The target was the exodeoxyribonuclease 7 small subunit.

Target sequence: MTGEFMSKQEENTAVDFEKDIAELEALVAKMESGKLTLEESLKAFEKGVGLARRCQQSLADAEARVSKLMQEMNFDTDD

Starting minibinder: SIPAAIRHRIFQLLKKMASAMKEKIEKARKENGGDSDEVDRVERAYRNNVKALAEAVFSDGADVAVEEEEEVEEEEEDD

Here is the predicted structure of the unmutated complex.
């Protein structure tokens, strides 16, 4: 039984968000430090936008999966 | 939920990055007397990135789009 493989996939998704959040926080800290040049600040900003879009896409996918599952399973009708 | 919390965190980090970038641009413009091709290009790129992010969030039907907050919208509207 490869239940841990599915757990790993779910864990991997959670790790991606934490990694992306930590990277965004680091970019924010760099930009707020004042150590970046104007160009470096722009690059950091563009990178942060890309990370945010990636996370947004992953969140939308996760929400769609949950919604579909709830429809198919009727999710206990408690909700 | 976890997805909603993550989305909120990302949005807050993006706002911080945007504010830091905006301040950096304004500071550079003051230091250059407002006449700088580099600053103009960076500001344009910044604006384009912000616009692209907003359009990606809205146009993909992701809905739950982030909107600017109106302070009080009763019947008076700035159009």

Every structure and binding effect described here was predicted by computation rather than measured.

The first step introduced I6->E, M17->A and E67->D into the binder, and the variant ranked about level with the starting design for predicted binding. M17, on helix 1, had reached target L24, V28, M31, F45 and G48, whereas alanine reached only F45. E6 still lay against target F17 and L59, and position 67 stayed off the interface. The long methionine seemed dispensable in this combination.

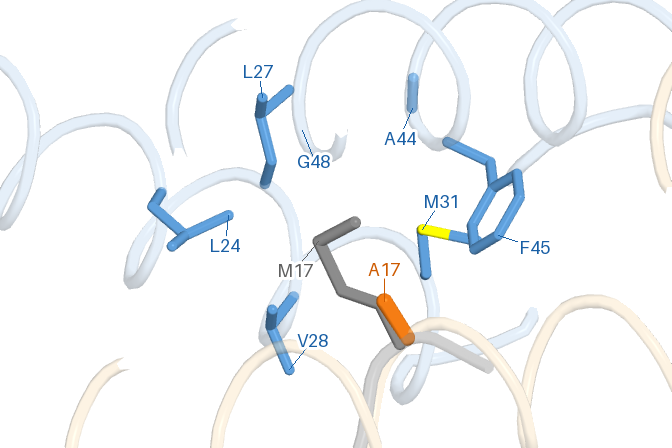
M17->A near target L24, V28, M31 and F45, with the old side chain gray, the new one orange and target residues blue. The close-ups each come from a single predicted structure, whose polar contacts are dashed; only those that persist from model to model count as bonds in the text.

The set L13->M, M17->H, K24->T and V39->L fell far short of the best design so far in predicted binding. The variant could not be placed reliably, so its contacts were unknown. Binder L13 and M17 had shared target L24 and V28, and a polar histidine may have suited that greasy surface poorly, though no mutation was isolated.

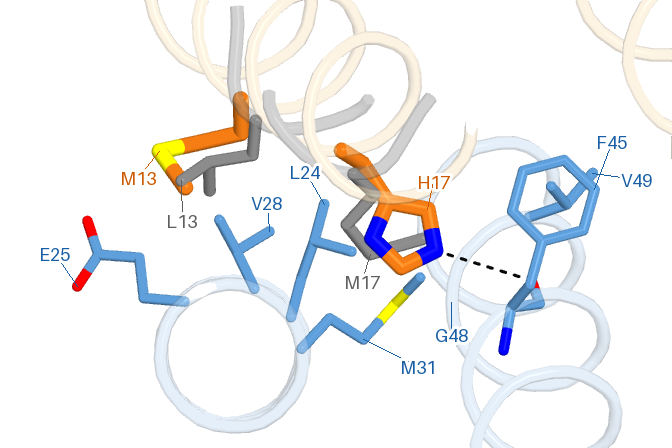
M17->H and L13->M beside target L24, E25, V28, M31 and F45.

Taken together, K16->R, M21->L and Y46->F appeared neutral for predicted binding. R16 stayed on target V28 and added a salt bridge to E32. L21 kept target S41, L42 and F45 but gave up M31. On helix 2, F46 met target F45 as the tyrosine had, suggesting that the hydroxyl mattered little.

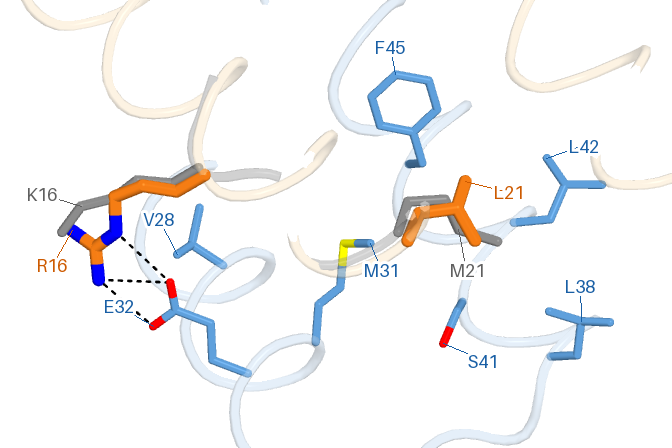
M21->L and K16->R with target V28, M31, E32, L42 and F45.

For the variant carrying R9->K, L13->F, K24->F and V42->N, modelled binding was far weaker than that of the best design so far. No dependable arrangement of the complex emerged. K24 had hydrogen-bonded to the backbone of target L36, which a phenylalanine side chain cannot do, and V42 had rested on target L38 and L42, unlikely partners for asparagine. Either change, or the bulk of F13, could have contributed.

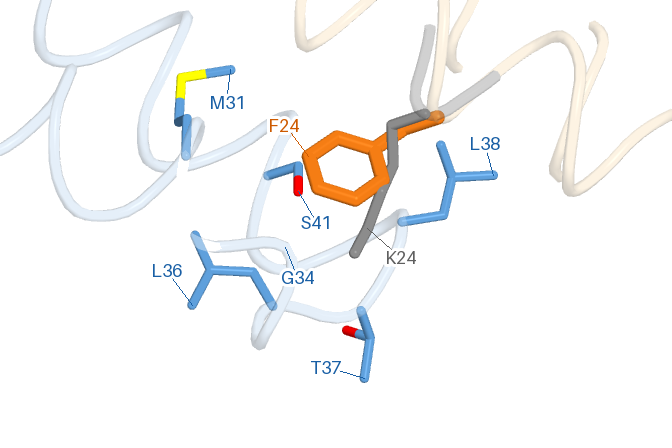
K24->F near target G34, L36, L38 and S41.

Compared with the best design so far, R7->A, R9->L, L14->A and L53->V ranked about equally for predicted binding. Binder positions 7 and 9 lost their salt bridges to target E63 and E25, A14 fell away from target A52, and V53 kept target V49 but not R53. Binder M17 and V57 picked up target V49 and Q56, respectively. Those gains may have compensated, or the lost contacts may have been worth little.

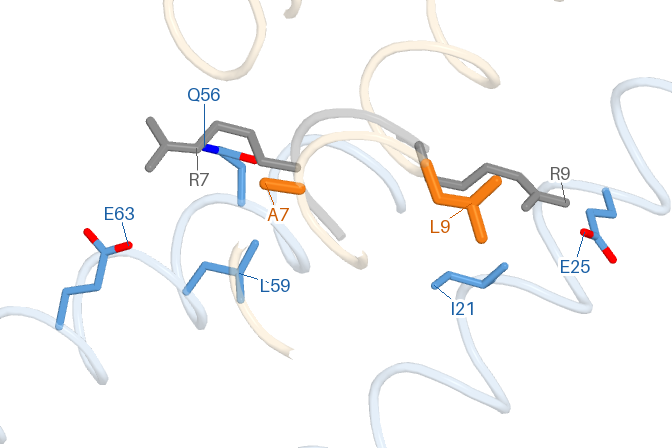
R7->A and R9->L with target I21, E25, L59 and E63.

The mutations I10->D, V39->Y, V42->T and A56->W were predicted to underperform the best design so far by a wide margin. I10 had nestled among target I21, A52 and C55, and aspartate abandoned them for a hydrogen bond to Q56. T42 lost target L38, while binder Y39 and W56 only grazed the surface. A charge in the hydrophobic site of position 10 was a plausible cause, although it was not tested alone.

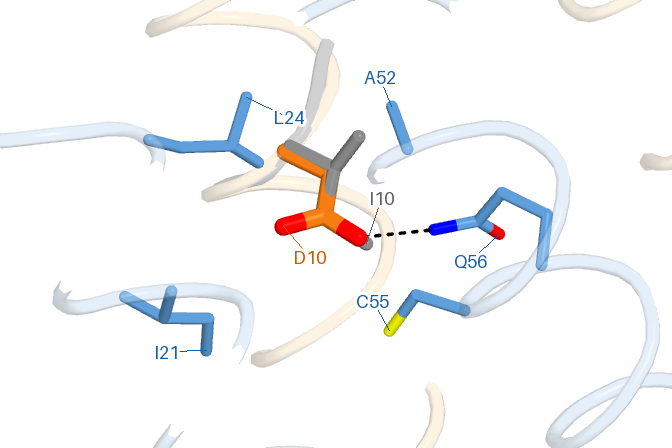
I10->D among target I21, A52, C55 and Q56.

As a group, R9->Q, A18->Q and R41->N seemed to leave predicted binding unchanged. Q9 remained against target I21 and replaced the salt bridge to E25 with a hydrogen bond. Q18, like the alanine, only brushed target F45, and N41 lost the salt bridge to target E39. These charge pairs therefore looked optional.

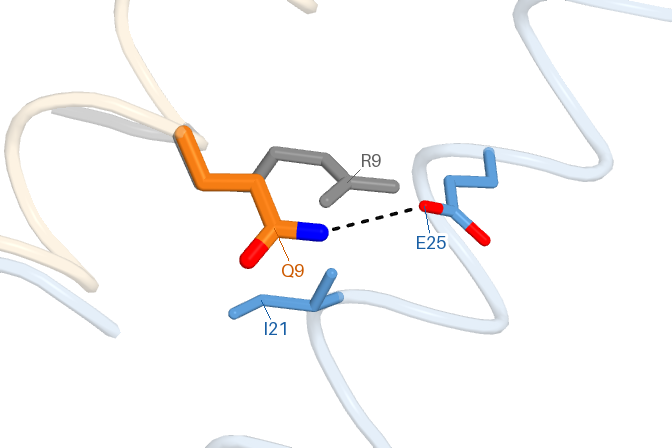
R9->Q beside target I21 and E25.

With K22->F, K24->A, N49->Q and V57->P, computed binding was on par with the best design so far. A24 lost the hydrogen bond to the backbone of target L36 and most of its contact with L38. Q49 stayed on target F45, position 22 remained outside the interface, and binder F58 came against target Q56. The lysine's hydrogen bond was apparently not essential.

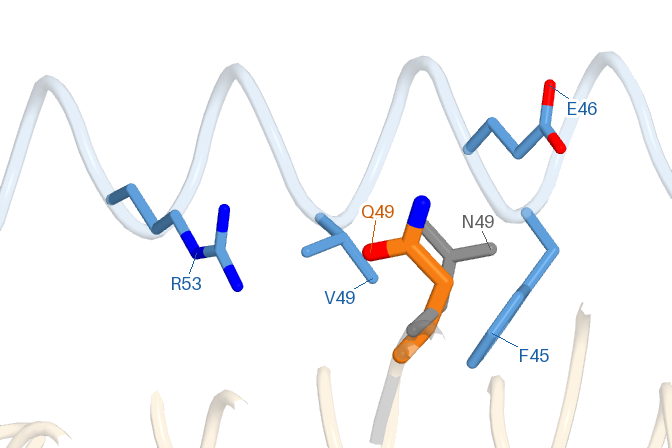
N49->Q with target F45, E46, V49 and R53.

Against the best design so far, the variant with M17->A, M21->H, K24->A and V39->Y ranked lower for predicted binding. A17 retained only target M31 and F45. H21 gained a hydrogen bond to target S41 but left F45, while Y39 settled on target L38 as A24 withdrew from it. Both alanines had been tolerated in separate steps, so suspicion fell on the polar H21, or on weakening several neighbouring helix 1 contacts at once.

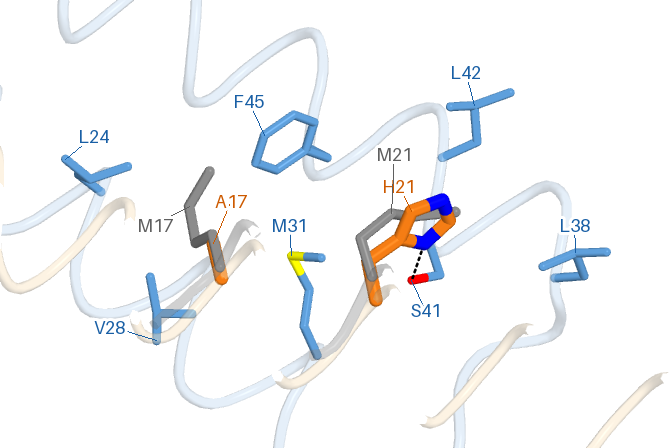
M21->H and M17->A near target M31, S41, L42 and F45.

The set L13->K, M21->G, V39->A and R41->H underperformed the best design so far in predicted binding. K13 left target V28 and paired with E25, while binder R9 lost its own bridge to that glutamate. H41 no longer reached target E39. Where M21 had covered target M31, S41, L42 and F45, glycine merely skimmed M31. Emptying this site with a residue that also destabilizes helices offered a likely, unproven explanation.

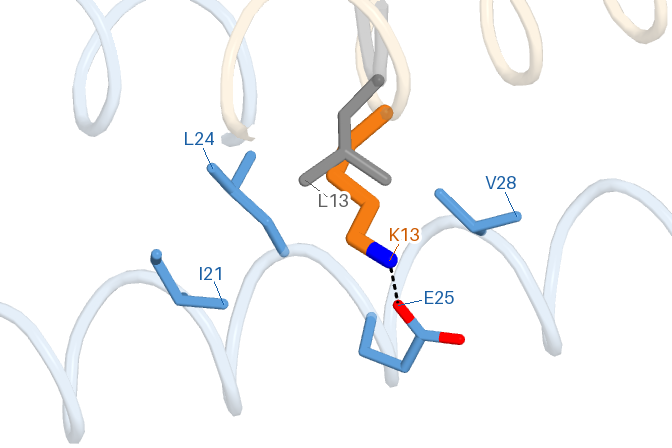
L13->K beside target I21, L24, E25 and V28.

In combination, M17->A, A45->G and Y46->F appeared to make little difference to modelled binding. A17 touched target M31 and F45, G45 largely lost target L42, and F46 stayed on target F45. Binder M21 slipped off that ring as A18 moved onto it, and binder K16 and A20 gained target E32. Small rearrangements may have offset the missing bulk.

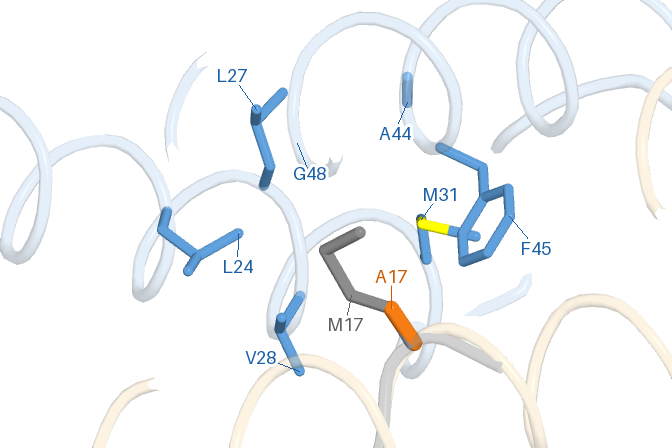
M17->A with target L24, V28, M31, F45 and G48.

Predicted binding for K24->H, V42->R, Y46->R and L53->Q was far weaker than for the best design so far. The complex was too uncertain to yield contacts. Binder V42, Y46 and L53 had formed a stripe along helix 2 over target L38, L42, F45 and V49. Making that stripe charged or polar probably deprived these hydrophobic residues of suitable partners.

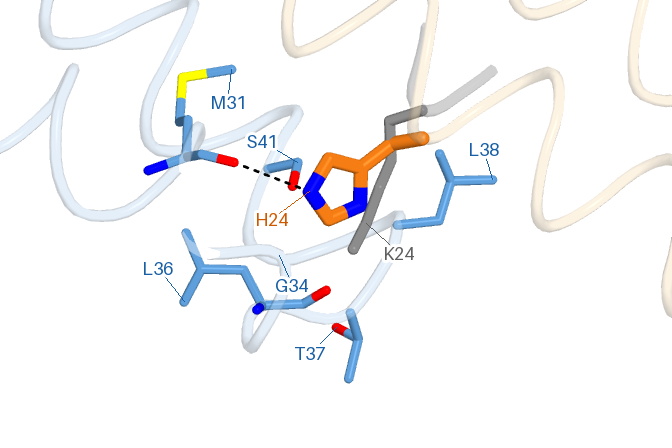
K24->H near target G34, L36, L38 and S41.

Benchmarked against the best design so far, I6->E, L13->I and M17->A ranked about equally for predicted binding. I13 preserved contact with target L24, E25 and V28 and added I21, so a similar aliphatic residue seemed acceptable there. A17 again reached only target F45. E6 stayed on target F17 and L59, though it came close to the like charge of target E18.

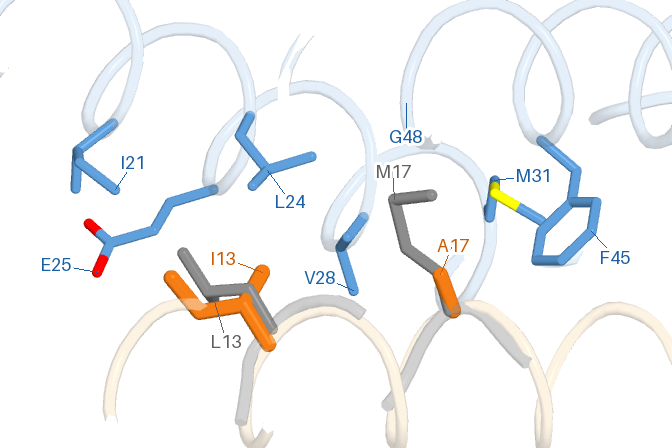
M17->A and L13->I with target I21, L24, V28 and F45.

The set P3->F, I6->E and V42->I outperformed the starting design in predicted binding and was carried forward as the best design so far. In the binder's N-terminal loop, P3 had touched only target E63. Phenylalanine spread across target L59, A62 and E63, and binder I2 gained target V66. E6 kept target F17 and L59, and I42 kept target L38 and L42. Since I6->E had appeared in neutral steps, wider coverage by F3 was the likeliest reason, though I42 could also have helped.

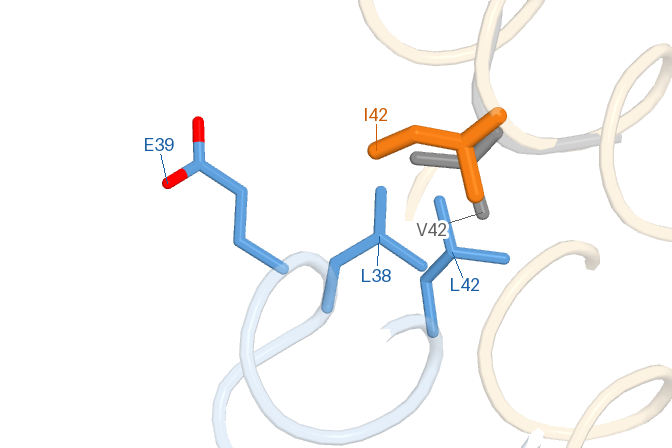
V42->I beside target L38, E39 and L42.

Added to this new design, L14->I, K16->H, E38->Y and L53->P appeared to weaken predicted binding. I14 kept target A52, and H16 traded target V28 for a hydrogen bond and packing with E32. Y38 removed a like charge near target E39 and leaned on L38. P53, however, lost target V49 and R53, and proline may also have distorted helix 2 enough to outweigh any gains.

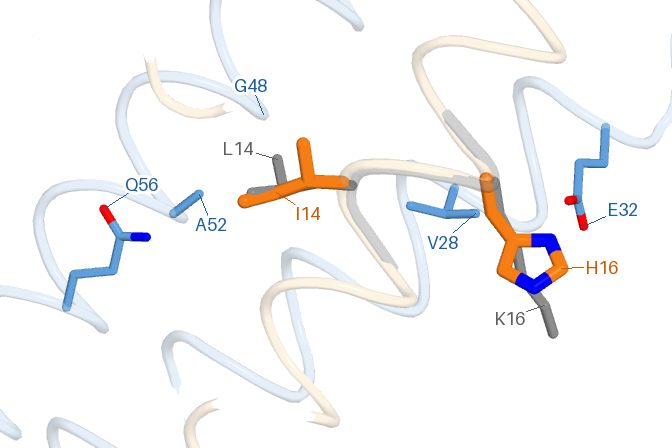
K16->H and L14->I with target V28, E32 and A52.

For K24->A, I42->T, Y46->F and N49->Q, computed binding was comparable to that of the best design so far. A24 gave up hydrogen bonds to the backbone of target G34 and L36. T42 still met target L38 and L42, while binder F46 and Q49 remained on target F45. Threonine thus seemed tolerable at position 42, making it a less likely cause of the earlier drop involving I10->D.

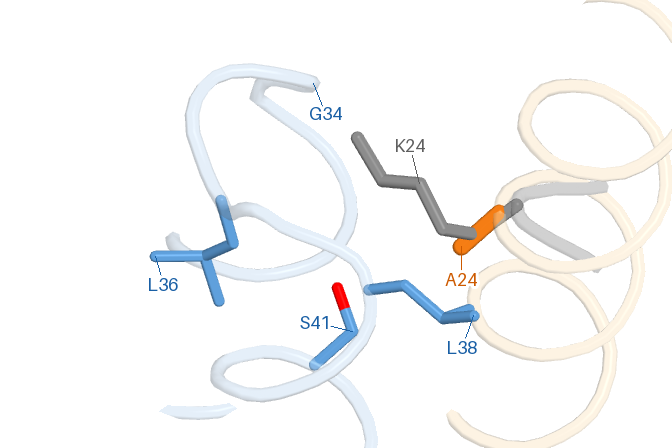
K24->A near target G34, L36, L38 and S41.

Relative to the best design so far, I10->M, M17->R, A20->V and A28->L ranked far lower for predicted binding, and no trustworthy placement was found. M17 had faced a nonpolar patch including target V28, M31 and F45, where burying arginine would be costly. The small binder residues A20 and A28 had sat against target M31 and L38, so crowding was another possibility.

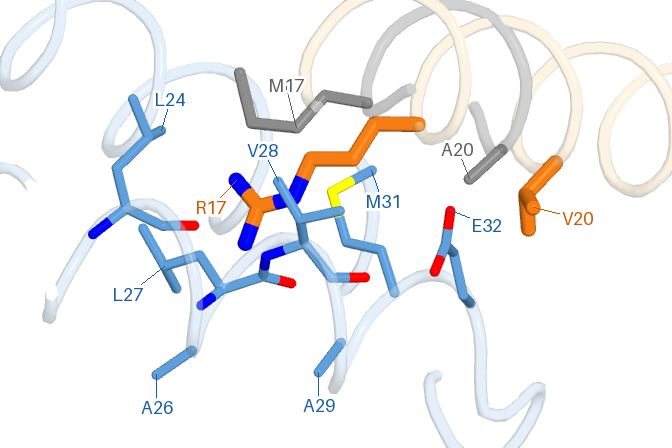
M17->R and A20->V, with the variant laid onto the earlier design's pose, near target L24, V28, M31 and E32.

The mutations I10->L, A18->M, F58->L and D78->A outperformed the best design so far in predicted binding, and all were kept. L10 retained target I21 and C55 and exchanged F17 and Q56 for A52. M18 lay against target F45, which alanine had hardly reached. Nearby, binder R9 gained target I21 and a salt bridge to E18, binder L13 shifted from target V28 to I21, and binder M17 lost target L24. Positions 58 and 78 made no lasting contact, so L10 and M18 were the probable contributors, though neither was isolated.

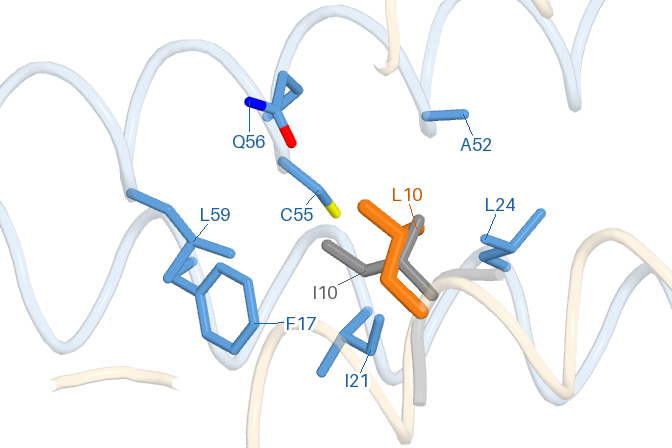
I10->L among target F17, I21, A52, C55 and Q56.

The best design overall carried P3->F, I6->E, I10->L, A18->M, V42->I, F58->L and D78->A. It ranked far above the start for predicted binding, and its interface was modelled with confidence.

Final sequence: SIFAAERHRLFQLLKKMMSAMKEKIEKARKENGGDSDEVDRIERAYRNNVKALAEAVLSDGADVAVEEEEEVEEEEEAD

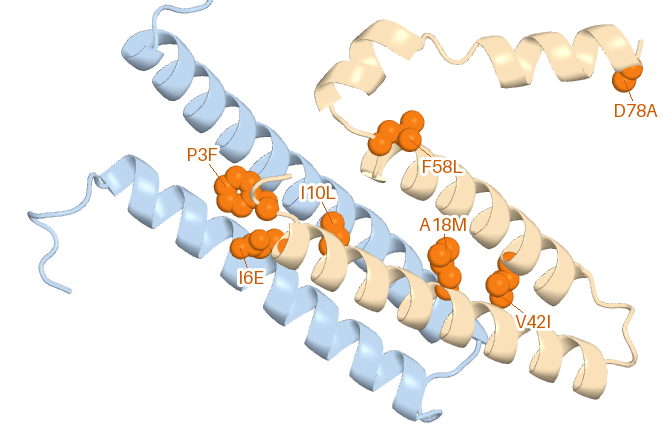
The whole final complex, with the target pale blue, the binder pale orange and side chains that differ from the start as orange spheres.

The predictions favored a continuous hydrophobic face across the binder's first two helices. On helix 1, that meant leucine or isoleucine at position 10 against target I21, A52 and C55, a similar residue at 13 against target L24, and methionine or leucine at 21 over target L42 and F45. On helix 2, it meant a beta-branched residue at 42 against target L38 and L42, an aromatic at 46 on target F45, and an aliphatic residue at 53 on target V49. Both improving sets extended nonpolar coverage, with binder F3 over target L59 and A62 and binder M18 on target F45, although each came with other mutations.

The salt bridges from binder positions 7, 9 and 41 and the hydrogen bonds from K24 to the target backbone could be given up in some combinations at little predicted cost, and position 17 accepted alanine as well as methionine. The predictions disfavored sets that put charged or strongly polar side chains into the binder's hydrophobic face (D10, K13, H17, R17, H21, N42, R42, R46 or Q53), a bulky ring at 13, glycine at 21 or proline at 53. These cautions all came from combined mutations, but together they favored keeping the central face nonpolar and helical, with charges left to its rim.